# Fitting a nanobody to the helices of a bacterial dehydratase

How do you cover a greasy patch while accommodating the charges around it? That is the problem posed by this mostly helical site on a putative pterin-4-alpha-carbinolamine dehydratase from Gammaproteobacteria. Every structure and binding effect here is inferred by computation, not observed in an experiment.

The target: MNMPTLQLTAEQLAQALDTLNKTKGGWSLQDDKLSKQYKFSDFQHAFGFMTICALYCEKVNHHPEWSNVYNRVNVQLTTHDAAGISDKDVALAQQMDDIFTMLAH

The starting nanobody: EVQLVESGGGLVQPGRSLTLSCAASGFTISDSILGWYRQAPGKQRELVAAIYNEQIMYADSVKGRFTISRDNAKNSIYLQMNSLRPEDTALYYCAAYDLNRRQLYWGQGTQVTVSS

Numbering runs sequentially along each chain, without an antibody scheme. Each mutant is made from, and compared with, the best design so far, called the template.

## Valine in place of Met57

The binder's Met57, in CDR2, rests against the target's His45, Gly48, Ile52 and Leu103. Would valine hurt how the binder sticks?

Yes, it's predicted to hurt badly. No reliable binding arrangement emerges, perhaps because valine is too short to span this patch.

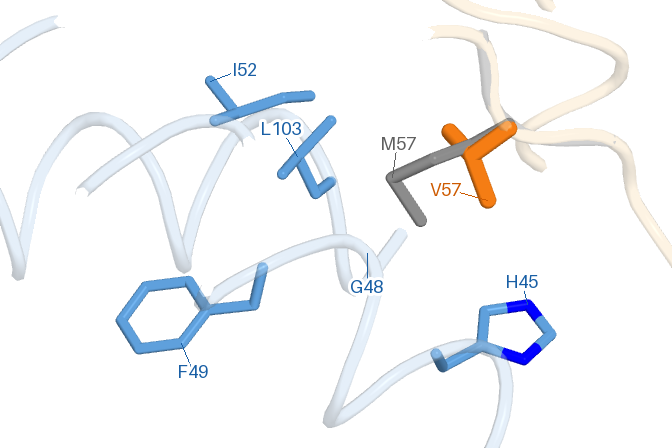
Valine (orange) in place of Met57 (gray), overlaid on the template's pose, with target His45, Gly48, Ile52 and Leu103 in blue. Only one of the repeated predictions is pictured each time, with dashes for its possible hydrogen bonds; the text follows the consensus of the predictions, so the two can differ.

## Tryptophan in place of Ala95

Ala95, in CDR3, just grazes the target's Met102. Does tryptophan here disrupt association?

Yes, predicted association suffers, and the binder's placement becomes uncertain. There may be no room for a double ring.

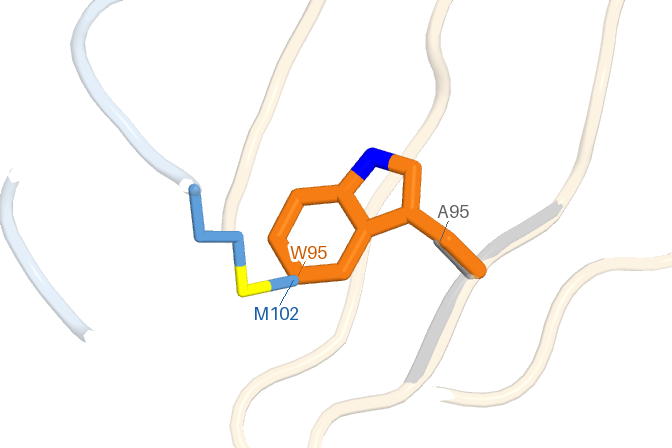
Tryptophan in place of Ala95, overlaid on the template's pose beside target Met102.

## Glutamate in place of Tyr97

CDR3's Tyr97 hydrogen-bonds to the target's Gln95 and Asp98 and lies against Asp98 and Met102. Should the glutamate mutant count as a gain in binding?

No, it shows a large predicted loss, with no convincing complex. Glutamate removes the ring and probably brings negative charge too near Asp98.

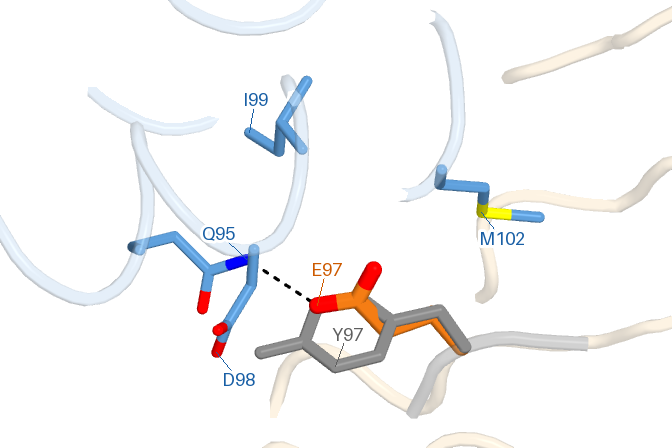
Glutamate in place of Tyr97, with target Gln95, Asp98 and Met102.

## Tyrosine in place of Arg102

Arg102, also in CDR3, leans on the target's Gln94 and Gln95 and forms a salt bridge with its Asp98. Would tyrosine hurt?

Yes, the expected damage is severe. The binder finds no clear position, plausibly because a neutral ring cannot replace the charge pair.

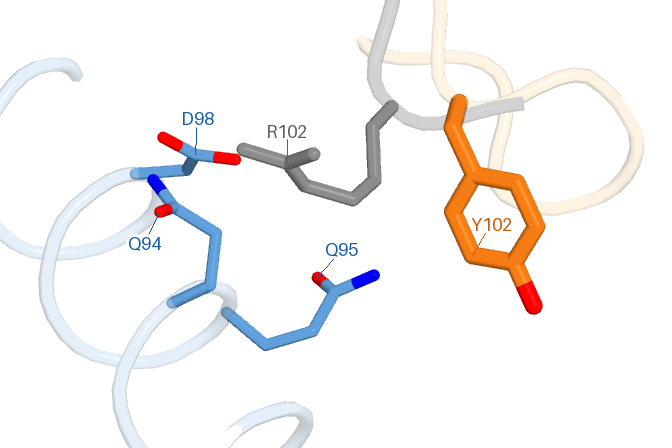
Tyrosine in place of Arg102, overlaid on the template's pose near target Gln94, Gln95 and Asp98.

## Isoleucine in place of Tyr97

Does isoleucine disrupt association where the binder's Tyr97 meets target Gln95, Asp98 and Met102?

Yes, modelled association falls sharply, leaving the geometry unresolved. With glutamate also failing, this position seems to need tyrosine's combination of a flat ring and a hydrogen-bonding hydroxyl.

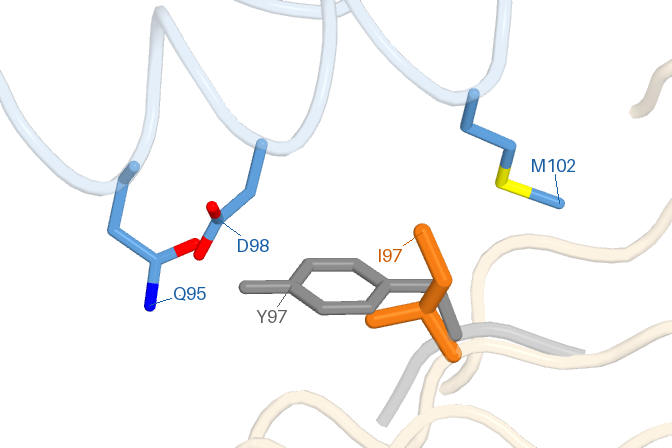
Isoleucine in place of Tyr97, overlaid on the template's pose near target Gln95, Asp98 and Met102.

## Valine in place of Gly35

Gly35, in CDR1, only brushes the target's Met102. Does valine bring a gain in binding?

No, predicted binding drops, and no dependable fit appears. A branched side chain may crowd the space that glycine leaves open.

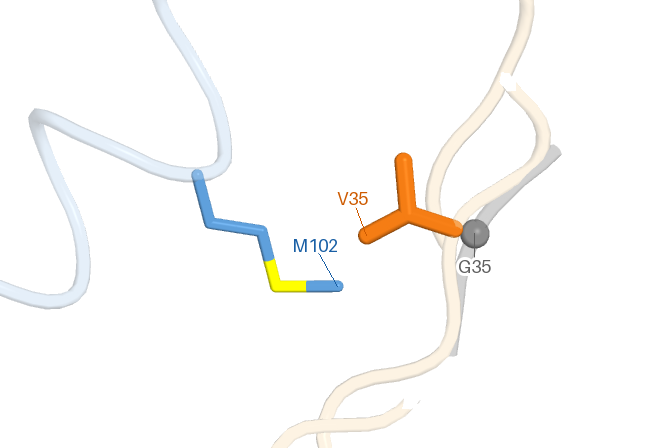
Valine in place of Gly35, overlaid on the template's pose beside target Met102.

## Phenylalanine in place of Tyr52

CDR2's Tyr52 sits against the target's Ile52 and Leu55. Would phenylalanine, which lacks only the hydroxyl, hurt the binder's grip?

Yes, it's predicted to hurt, and the binding mode becomes unclear. Tyrosine's nonpolar contacts don't explain why the hydroxyl matters.

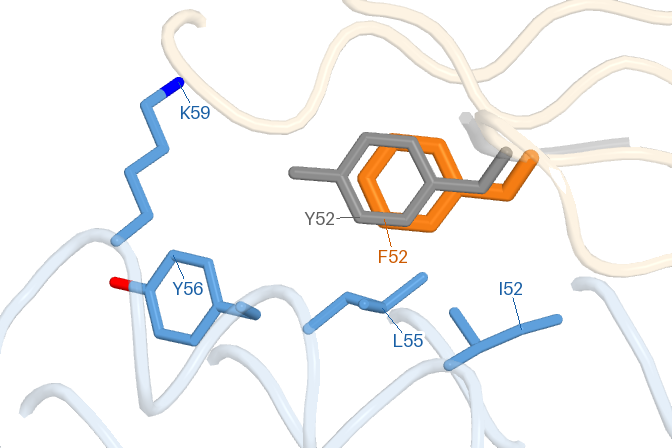
Phenylalanine in place of Tyr52, with target Ile52, Leu55, Tyr56 and Lys59.

## Lysine in place of Leu99

Leu99, in CDR3, touches the target's Tyr56, while its backbone hydrogen-bonds to target Gln95. Does lysine disrupt association?

Yes, computed association weakens, without a trustworthy structure. Lysine could make the same backbone bond, so the likelier cost is partly burying a charge.

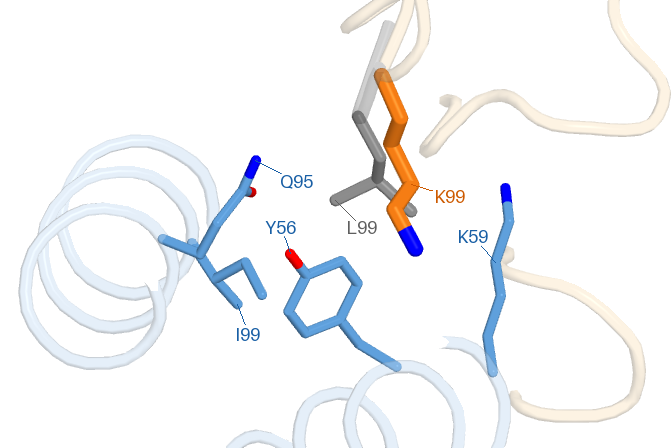
Lysine in place of Leu99, overlaid on the template's pose near target Tyr56, Lys59, Gln95 and Ile99.

## Aspartate in place of Gly35

The binder's Gly35 makes only glancing contact with target Met102. Is aspartate here a gain-of-binding mutation?

No, the predicted loss is large, and the binder cannot be placed reliably. Aspartate may add the cost of a buried charge to the crowding suspected for valine.

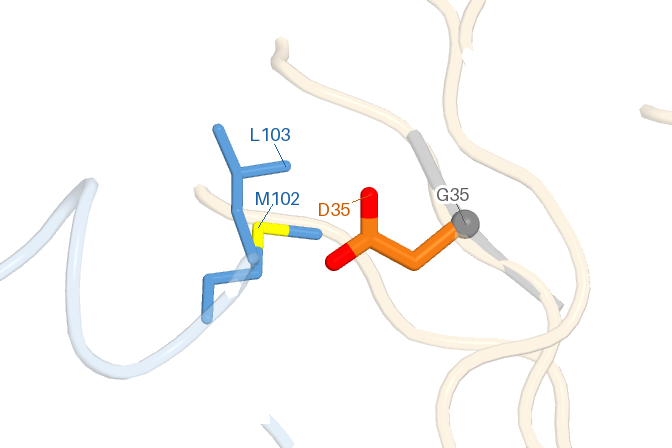
Aspartate in place of Gly35, overlaid on the template's pose near target Met102 and Leu103.

## Tryptophan in place of Asp31

CDR1's Asp31 forms a salt bridge with the target's Lys59. Would tryptophan hurt binding?

Yes, it's expected to hurt greatly, and no well-defined complex forms. The lost charge, the added bulk or both could be responsible.

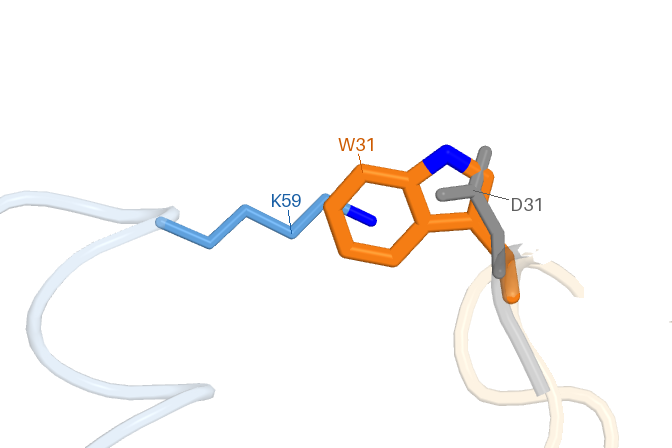
Tryptophan in place of Asp31, with target Lys59.

## Glutamate in place of Leu104

Leu104, in CDR3, lies against the target's Met102. Does glutamate disrupt association?

No, predicted association improves, and this mutant becomes the template. Glu104 still touches Met102, while new hydrogen bonds join binder Asn100 to target Lys59 and binder Arg102 to target Gln94. The benefit may be indirect, through a shift in how the loop sits.

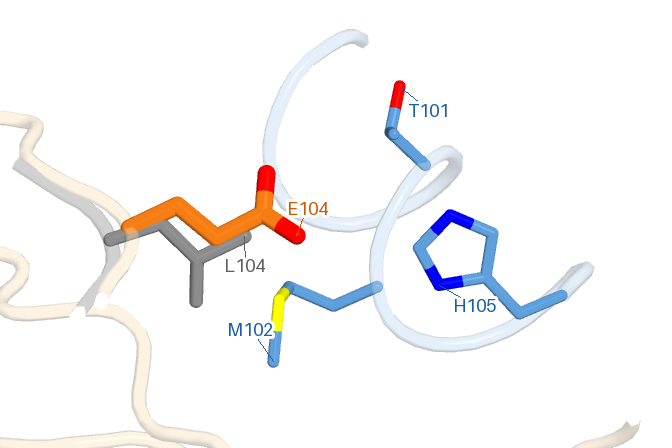
Glutamate in place of Leu104, with target Thr101, Met102 and His105.

## Serine in place of Asn100

CDR3's Asn100 now hydrogen-bonds to the target's Lys59. Should serine be considered a gain in binding?

No, the predicted effect is neutral, so asparagine stays. Ser100 makes no lasting contact, but the binder's Asp31 regains its salt bridge to Lys59, which may compensate.

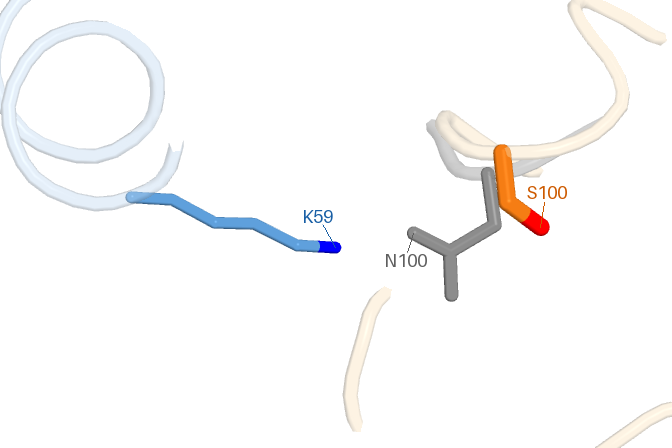
Serine in place of Asn100, with target Lys59.

## Serine in place of Met57

In this template, Met57 contacts the target's His45, Gly48 and Leu103. Would serine hurt how the binder sticks?

Yes, the prediction is far worse, with no settled orientation. A small, polar side chain probably leaves this patch poorly covered.

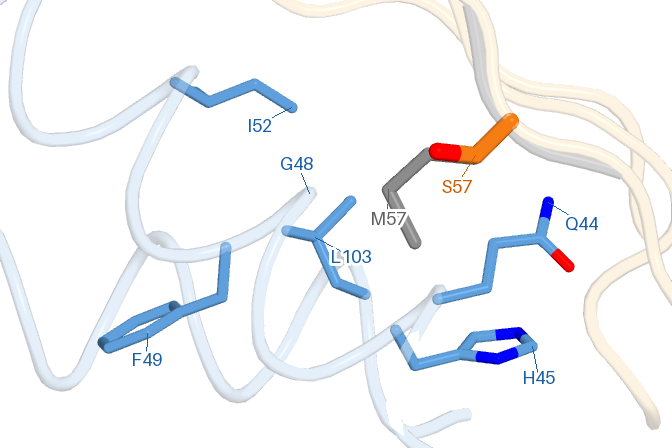
Serine in place of Met57, overlaid on the template's pose near target His45, Gly48 and Leu103.

## Tyrosine in place of Ala96

Ala96, in CDR3, scarcely reaches the target's Met102. Does tyrosine disrupt association?

Yes, modelled association is severely disrupted, and no credible fit remains. The ring may clash with the target or distort the base of the loop.

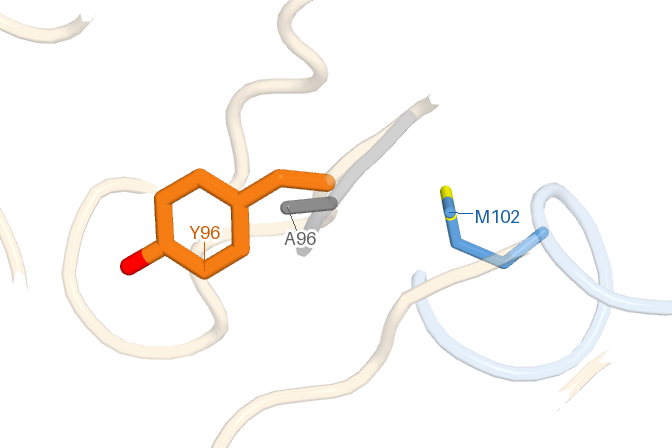
Tyrosine in place of Ala96, overlaid on the template's pose beside target Met102.

## Valine in place of Gln55

CDR2's Gln55 rests on the target's Thr51. Is valine a gain-of-binding mutation?

Yes, it's predicted to gain binding, and it joins Glu104 in the template. Val55 keeps the Thr51 contact and also meets target Ile52. A compact, nonpolar side chain likely suits this surface better than a flexible amide.

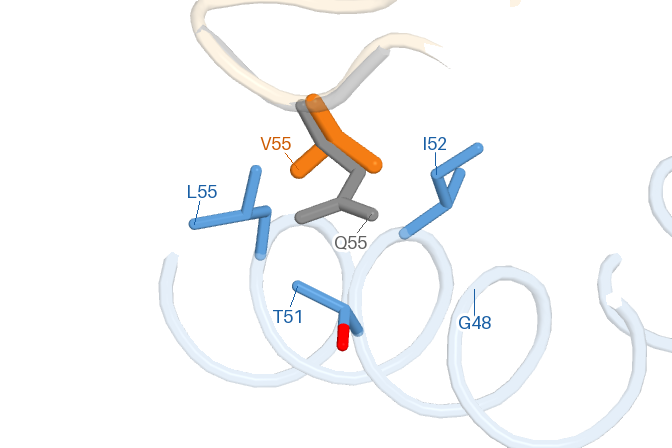
Valine in place of Gln55, with target Thr51, Ile52 and Leu55.

## Isoleucine in place of Met57

The binder's Met57 still covers target His45, Gly48 and Leu103. Would isoleucine hurt?

No, it's actually predicted to help, and the template takes it on. Ile57 touches the same residues, and framework Leu47 recovers a backbone hydrogen bond with the target's His105. Isoleucine may supply nonpolar bulk that valine and serine lack while being less flexible than methionine.

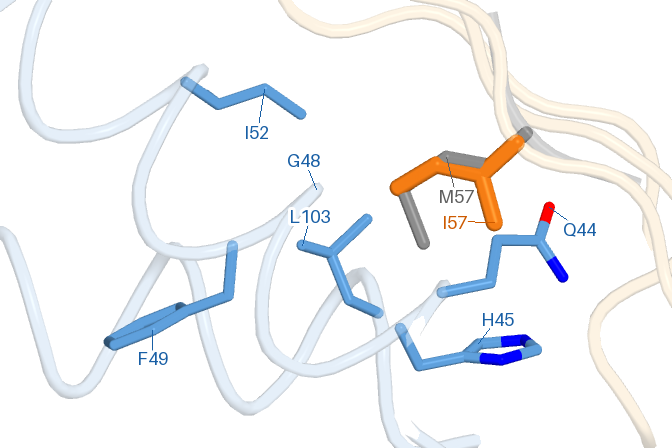
Isoleucine in place of Met57, with target His45, Gly48 and Leu103.

## Aspartate in place of Asn100

The binder's Asn100 hydrogen-bonds to target Lys59. Does aspartate disrupt association?

No, computed association is about the same, and the template is unchanged. Asp100 forms a salt bridge with Lys59, but the cost of pulling water off the charges may cancel the extra attraction.

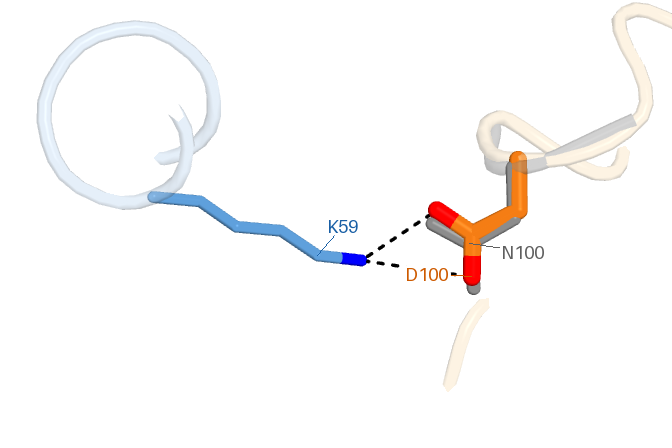
Aspartate in place of Asn100, with target Lys59.

## What this target wants

The best design carries glutamate in place of Leu104, valine in place of Gln55 and isoleucine in place of Met57. It is predicted to be far better than the start, though its interface is modelled with only moderate confidence.

Its sequence: EVQLVESGGGLVQPGRSLTLSCAASGFTISDSILGWYRQAPGKQRELVAAIYNEVIIYADSVKGRFTISRDNAKNSIYLQMNSLRPEDTALYYCAAYDLNRRQEYWGQGTQVTVSS

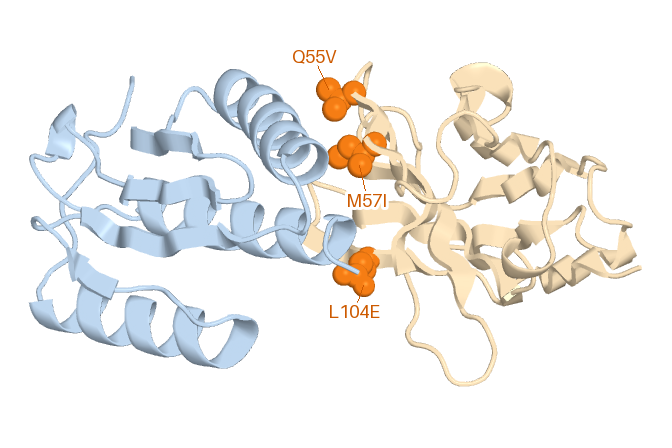
The final complex, with the target pale blue, the binder pale orange and the mutated side chains as orange spheres.

The predictions favor nonpolar side chains of the appropriate size in CDR2: Ile57 over the target's His45, Gly48 and Leu103, and Val55 against its Thr51 and Ile52. They also favor keeping the binder's Tyr52 and Tyr97, the latter for both packing and hydrogen bonds.

Among the charges, they prefer binder Asp31 opposite target Lys59, binder Arg102 opposite target Asp98, and glutamate at binder position 104. Position 100 is more forgiving, accepting asparagine, serine or aspartate about equally.

On the binder, the predictions argue against short side chains at 57, lysine at 99, giving up the charges at 31 and 102, and enlarging Gly35, Ala95 or Ala96. A small residue that hardly meets the target does not necessarily mark a space to fill.